# Mutational analysis of a nanobody designed against NifT

The target was the nitrogen fixation protein NifT from Pseudomonadota.

Target sequence: MPEVILRRNAQGTLLCYVAKRDLEAAVVAMEHDAEDRWGGTLSLANGERFFIEPRSSRPALPVTLRANKV

Starting nanobody, numbered sequentially along the chain: QVQLQESGGGLVAAGGSLRLSCAASGNTDDIAMMGWYRQAPGKERELVASILGTRIAKYADSVKGRFTISRDNAKNTVYLAMASLKPEDTAVYYCAAIFDEDFDFRNWENPRFDYWGQGTQVTVSS

Co-folded model of the target and the binder:
Amino acid sequence: MPEVILRRNAQGTLLCYVAKRDLEAAVVAMEHDAEDRWGGTLSLANGERFFIEPRSSRPALPVTLRANKV
Amino acid sequence: QVQLQESGGGLVAAGGSLRLSCAASGNTDDIAMMGWYRQAPGKERELVASILGTRIAKYADSVKGRFTISRDNAKNTVYLAMASLKPEDTAVYYCAAIFDEDFDFRNWENPRFDYWGQGTQVTVSS
């Protein structure tokens, strides 16, 4: 079960840290990024994509989530 | 099991700098998080800095902007670069670690460390 941490750095960049791989990359796209719908497919700057279960509200960051590589 | 050995402590004038090192031996690839604690005379041990993997660092408010934690790419050494030192930074500094199997990834901001070094004294004179 992979888990990721989503966080913003001091420059405001959204970063995705992938547990067990010690890998962090910027999130360049997110399928849903609205106040009332957030999540879905994340596209990372390294070319990888992850799916996080969409939810009905934007969470506070940092947040730990289950993410499946797609 | 991991074994932790701190070095780099000493006496320094206020405003000065020191760099602490902690060498880990054993199963260092299984260490999820490393950190630095300090304990001043008559005070409880406090977390100074922690680093998840080699990427995500967190600091106590009292040292933010002055101290930098880092971990080398081989993951067997953690560092604490200490700048703009103040007399109140005087303490014994301890390296600490937690393994992946014991690590609560959902509570990474409030780690509970299981492994500790012997400590290294830092004394900041006025």

All structures and binding changes described here were predicted by computation, and none was measured.

1. The first variant changed F to Y at position 105 in CDR3, where the phenylalanine had packed against target residues E3, V4, I5, Y17, A19 and T64. The modelled interface improved greatly, and this variant became the baseline. Y105 packed on target A19, hydrogen-bonded to the backbone of target K20 and used its own backbone to bond with target T64. Tyrosine adds only a hydroxyl to the ring, so the gain probably came from better polar anchoring, despite the narrower packing.

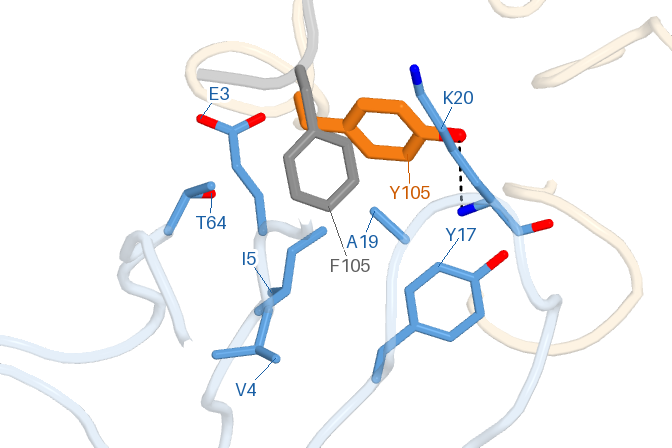
F to Y at position 105 near target Y17, A19, K20 and T64, with the old side chain in gray, the new one in orange and target residues in blue. The close-ups each come from a single predicted structure, whose polar contacts are dashed; the discussion ignores those that don't recur across predictions.

2. Y was mutated to S at position 105, which had contacted target A19, K20 and T64. The mutation was predicted to impair binding severely and was dropped. No reliable complex emerged. Serine retains a hydroxyl but probably lacks the reach and packing surface that the ring provides.

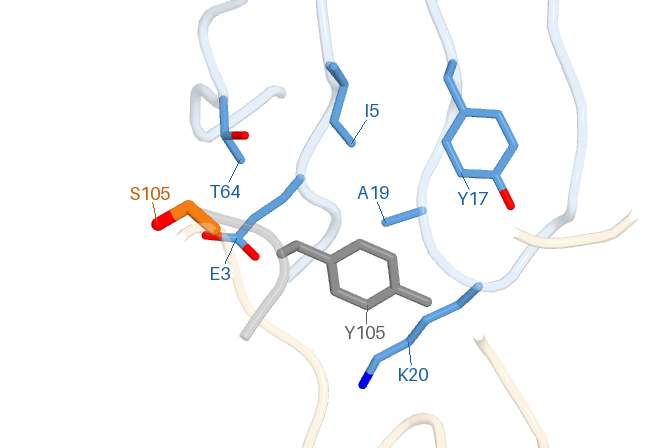
Y to S at position 105, overlaid on the baseline pose near target A19, K20 and T64.

3. R was changed to E at position 112, a CDR3 site with no consistent target contact. The modelled interface was essentially unchanged in quality, and the baseline was kept. E112 also stayed off the target, although binder R55 picked up a contact with target E24. The charge reversal was probably tolerated because it lay outside the interface.

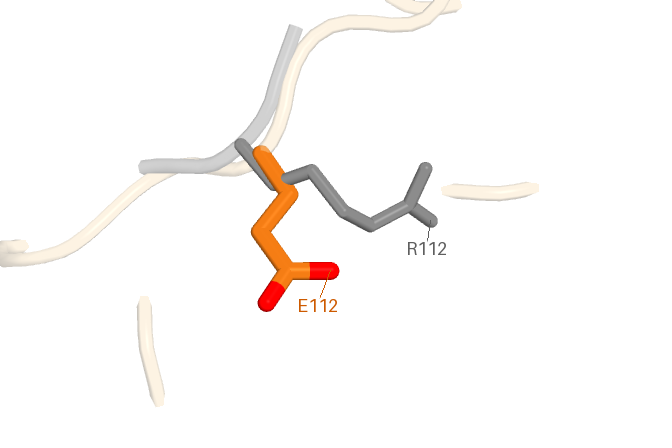
R to E at position 112, with no target residue near enough to be shown.

4. This variant combined G to S at position 53 with Y to K at position 105. G53, in CDR2, had only grazed target Y17 and D22, while Y105 had engaged target A19, K20 and T64. The pair underperformed badly in silico and was discarded. Its binding mode could not be resolved. Lysine may have been a poor substitute for a ring beside the positive target K20, and serine may have crowded CDR2, but the effects could not be separated.

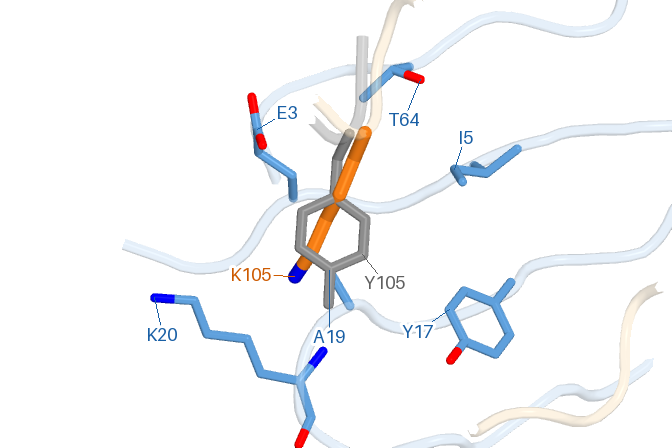
Y to K at position 105, overlaid on the baseline pose near target A19, K20 and T64.

5. L was replaced by D at position 52 in CDR2, where the leucine had rested against target Y17. The modelled interface deteriorated sharply, leaving the baseline in place. No dependable pose was found. A likely cause was the exchange of a fitted nonpolar side chain for a charge that is costly to bury against an aromatic ring.

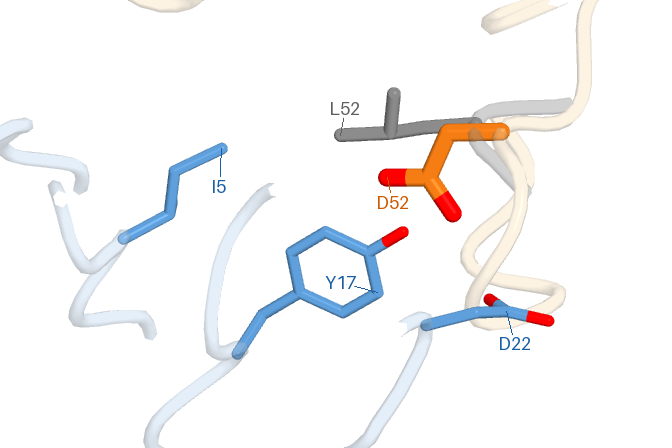
L to D at position 52, overlaid on the baseline pose near target I5, Y17 and D22.

6. Two mutations were made together, R to H at position 55 and F to L at position 103. R55, in CDR2, had packed on target Y17 and D22 and hydrogen-bonded to the D22 backbone, whereas F103, in CDR3, had no stable contact. The variant outperformed the baseline in silico and replaced it, carrying both mutations forward. H55 preserved the arginine's contacts, packed on target E24 and formed a backbone hydrogen bond to target R7. L103 remained off the target, and binder Y105 lost its bond to target K20. The compact histidine ring may have seated CDR2 better, although neither mutation was tested alone.

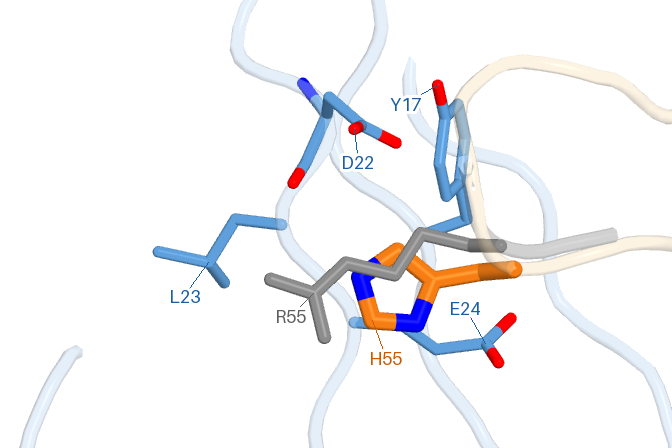
R to H at position 55 beside target Y17, D22, L23 and E24.

7. G to D at position 53 was paired with I to Y at position 56, both in CDR2. G53 had lightly brushed target Y17 and D22, and I56 had packed on target I5, R7 and Y17. A large loss of binding was predicted, so neither mutation was retained. The variant had no well-defined pose. Aspartate could have been repelled by target D22, or tyrosine could have overfilled the space occupied by isoleucine.

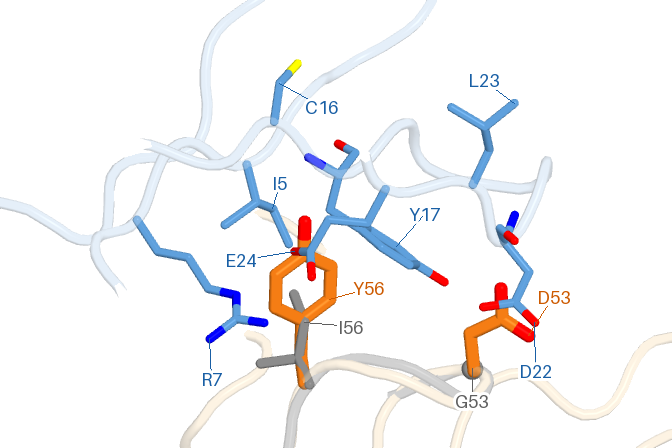
I to Y at position 56 and G to D at position 53, overlaid on the baseline pose near target I5, R7, Y17 and D22.

8. W was mutated to H at position 108 in CDR3, where the tryptophan had covered target I5 and P62. In silico, the variant underperformed by a wide margin and was set aside. It could not be placed reliably on the target. The smaller, more polar histidine probably covered this hydrophobic patch too poorly.

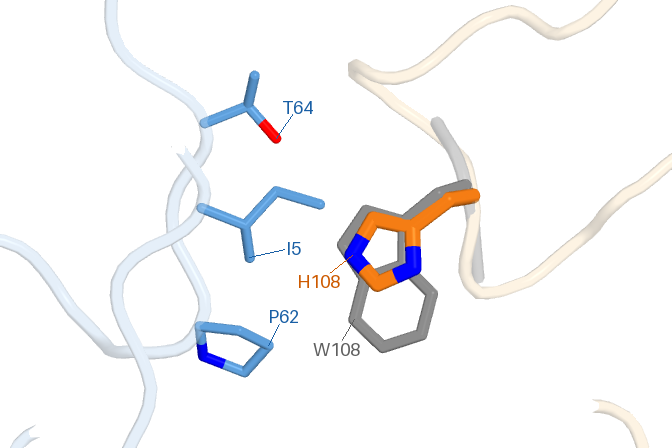
W to H at position 108, overlaid on the baseline pose near target I5, P62 and T64.

9. T was changed to D at position 54 in CDR2. The threonine had packed on target D22 and hydrogen-bonded to it through both backbone and side chain. This mutation was predicted to impair binding strongly, and the baseline stood. No credible complex was obtained. Replacing a hydroxyl donor with a carboxylate probably removed a hydrogen bond and brought two negative charges together.

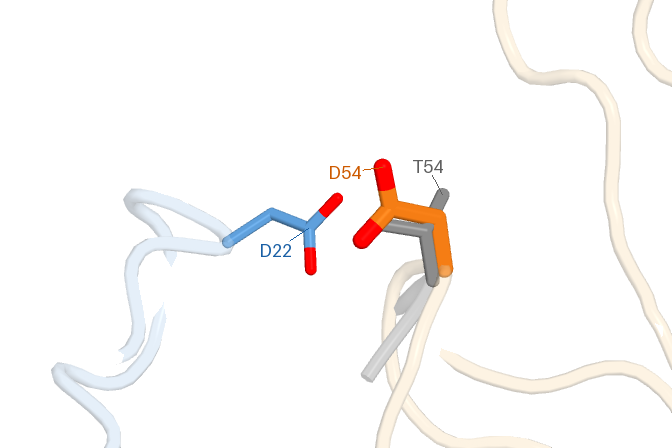
T to D at position 54, overlaid on the baseline pose near target D22.

10. Y to S at position 105 was tested again, now in a baseline whose tyrosine packed on target A19 and K20 and made a backbone hydrogen bond to target T64. The modelled interface deteriorated heavily, and the mutation was rejected. Again there was no trustworthy pose. Because Y105 had already lost its bond to K20, the result suggested that the ring itself mattered.

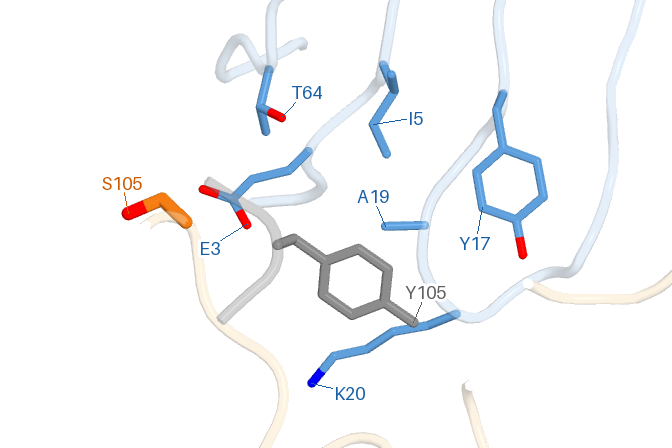
Y to S at position 105, overlaid on the updated baseline pose near target A19, K20 and T64.

11. This variant carried I to M at position 56 and W to F at position 108. I56 had contacted target I5, R7 and Y17, and W108 had contacted target I5 and P62. It greatly underperformed the baseline in silico and was not pursued. M56 still reached I5 and Y17 but no longer R7, while F108 kept both of the tryptophan's partners. The flexible methionine or the smaller ring may have loosened the packing, even though both mutations preserved hydrophobicity.

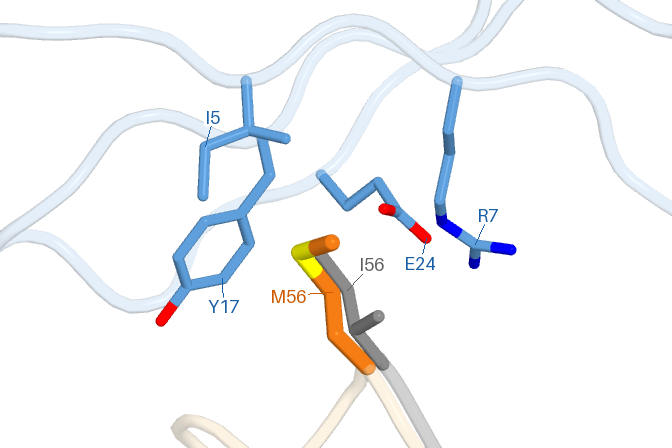
I to M at position 56 among target I5, R7, Y17 and E24.

12. Y was replaced by V at position 105, which had packed on target A19 and K20 and bonded through its backbone to target T64. Binding was predicted to be much impaired, so the tyrosine stayed. V105 kept the T64 bond and packed on target E3, I5 and A19, but neither it nor binder D100 packed on K20 any longer. Together with the phenylalanine, serine and lysine results, this suggested that the site favors a long aromatic side chain with a polar tip.

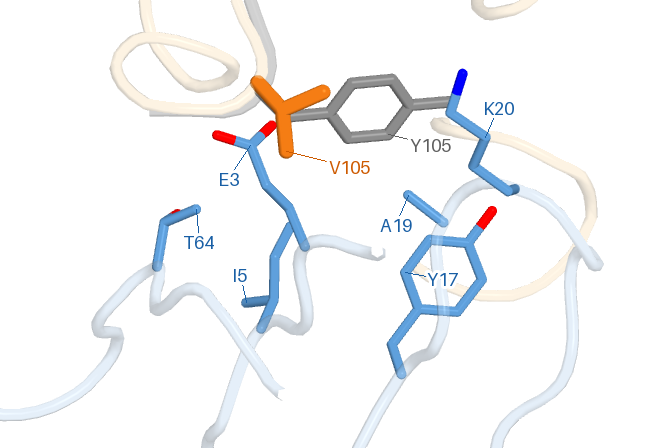
Y to V at position 105 near target E3, I5, A19, K20 and T64.

13. T to H at position 54 was combined with W to I at position 108. T54 had packed on and hydrogen-bonded to target D22, and W108 had lain against target I5 and P62. The modelled interface deteriorated substantially, and both mutations were dropped. H54 maintained the hydrogen bonds to D22 but not the packing, while I108 lost P62 and scarcely reached I5. Reduced hydrophobic coverage would fit the other mutations at position 108, although histidine may have contributed too.

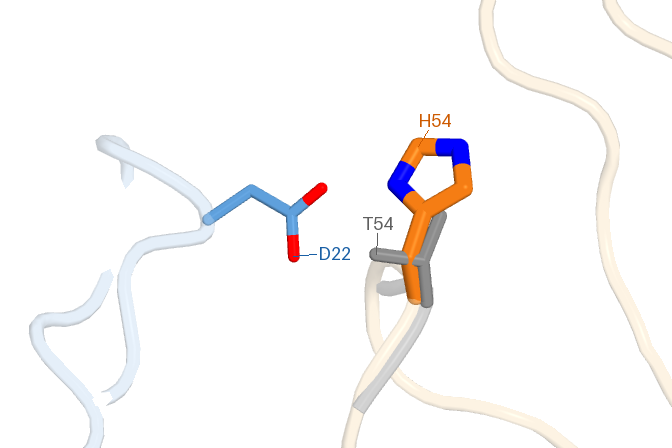
T to H at position 54 beside target D22.

14. R was mutated to Y at position 106 in CDR3. In the starting design, this arginine had formed a salt bridge with target E3 while lying near the like charge of target R66, but in the baseline it only packed on target T64. The mutation was predicted to improve binding and entered the baseline. Y106 packed on both E3 and T64. With the salt bridge already gone, a neutral ring probably offered more useful surface and avoided a positive charge near R66.

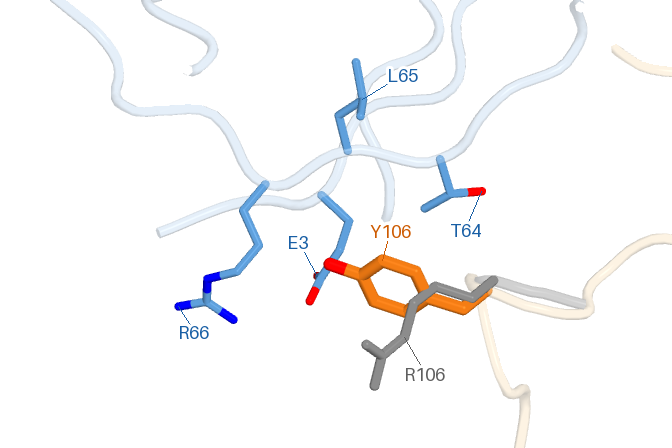
R to Y at position 106 near target E3, T64, L65 and R66.

15. H to R at position 55, a reversion, was paired with I to V at position 56. H55 had packed on target Y17, D22 and E24 and made a backbone hydrogen bond to target R7, while I56 had packed on target I5, R7 and Y17. The variant underperformed severely in silico, and the baseline was unchanged. No reliable pose was found. Arginine had supported a pose in earlier designs, which cast suspicion on the shorter valine, but its effect was not isolated.

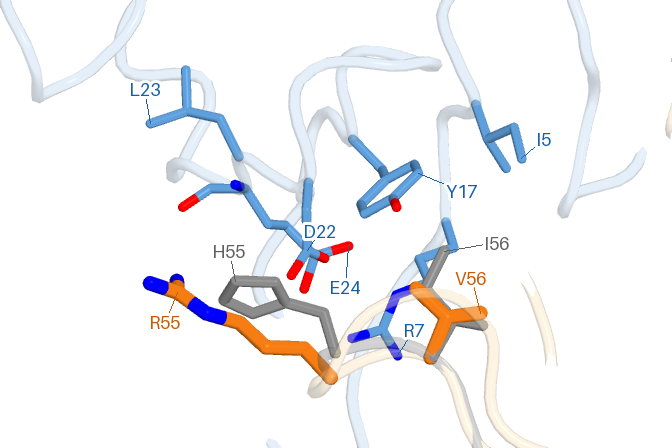
H to R at position 55 and I to V at position 56, overlaid on the baseline pose near target I5, R7, Y17, D22 and E24.

16. L was changed to Y at position 52, where the leucine had packed on target Y17. A steep decline in binding was predicted, and leucine was retained. The complex could not be modelled with confidence. Since both a small charged residue and a large aromatic one had fared poorly, the site appeared to favor a nonpolar side chain of moderate size.

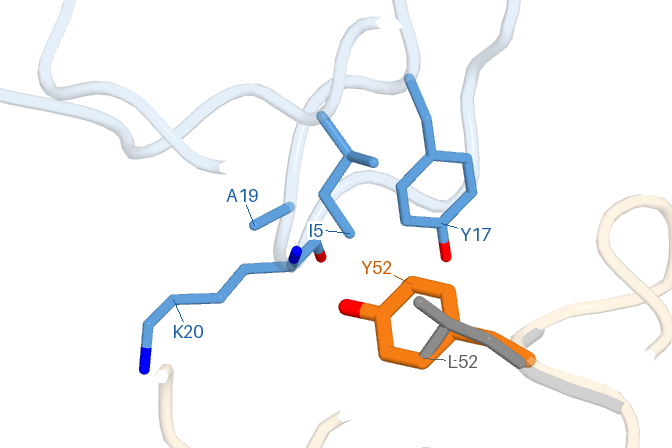
L to Y at position 52, overlaid on the baseline pose near target I5, Y17, A19 and K20.

17. This variant combined G to H at position 53 with I to V at position 56. G53 had made only marginal contact with target Y17 and D22, whereas I56 had packed on target I5, R7 and Y17. The modelled interface deteriorated markedly, and the variant was discarded. Its placement on the target was uncertain. Histidine may have crowded the loop or disturbed a backbone shape suited to glycine, and valine may have left a packing gap.

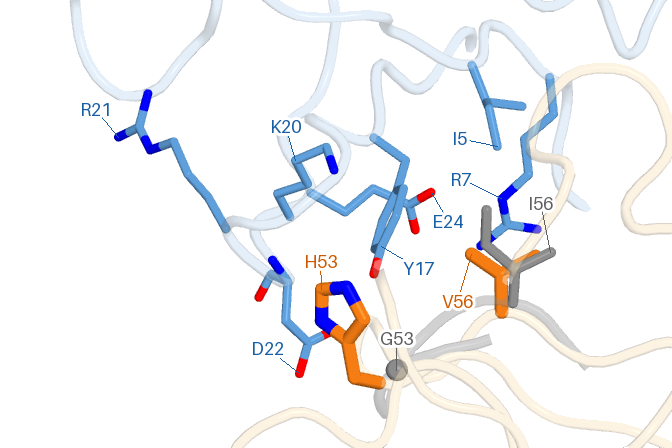
I to V at position 56 and G to H at position 53, overlaid on the baseline pose near target I5, R7, Y17 and D22.

The best design was variant 14, which carried R to H at position 55, F to L at position 103, F to Y at position 105 and R to Y at position 106. It far outperformed the starting design in silico, although its interface was predicted with only moderate confidence.

Final sequence: QVQLQESGGGLVAAGGSLRLSCAASGNTDDIAMMGWYRQAPGKERELVASILGTHIAKYADSVKGRFTISRDNAKNTVYLAMASLKPEDTAVYYCAAIFDEDLDYYNWENPRFDYWGQGTQVTVSS

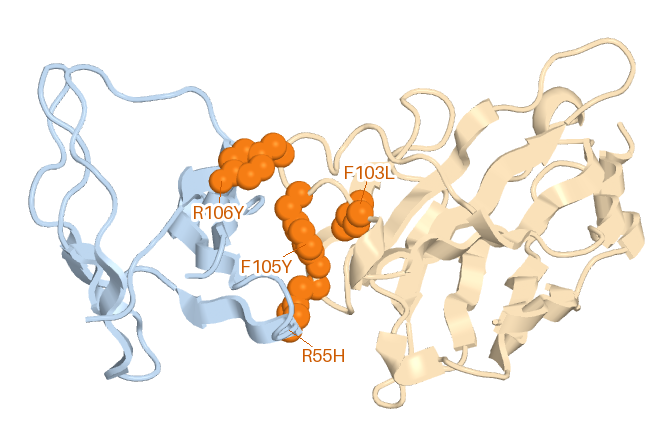
The final complex, with the target in pale blue, the binder in pale orange and the side chains that differ from the start as orange spheres.

In CDR3, the predictions favored three aromatic side chains. Y105, which gave the largest gain, packed on target A19 and K20 and bonded through its backbone to target T64. Y106 covered target E3 and T64, and the broad ring of W108 spanned target I5 and P62. Every variant with a smaller or nonaromatic residue in place of Y105 or W108 was predicted to bind much worse.

In CDR2, the predictions favored aliphatic L52 and I56 against target Y17, with I56 also reaching target I5 and R7. Target D22 was best served by a small hydrogen-bond donor, T54, and formed a salt bridge with framework K75 of the binder. H55 linked target R7, Y17, D22 and E24. The preferences for H55, I56 and G53 were less certain, since these positions were mutated only alongside others. Binder positions 103 and 112 made no lasting contact. Overall, the predictions favored preserving the close fit of both loops and avoiding acidic residues near target Y17 and D22, extra bulk at binder position 52, and any loss of ring surface at binder positions 105 and 108.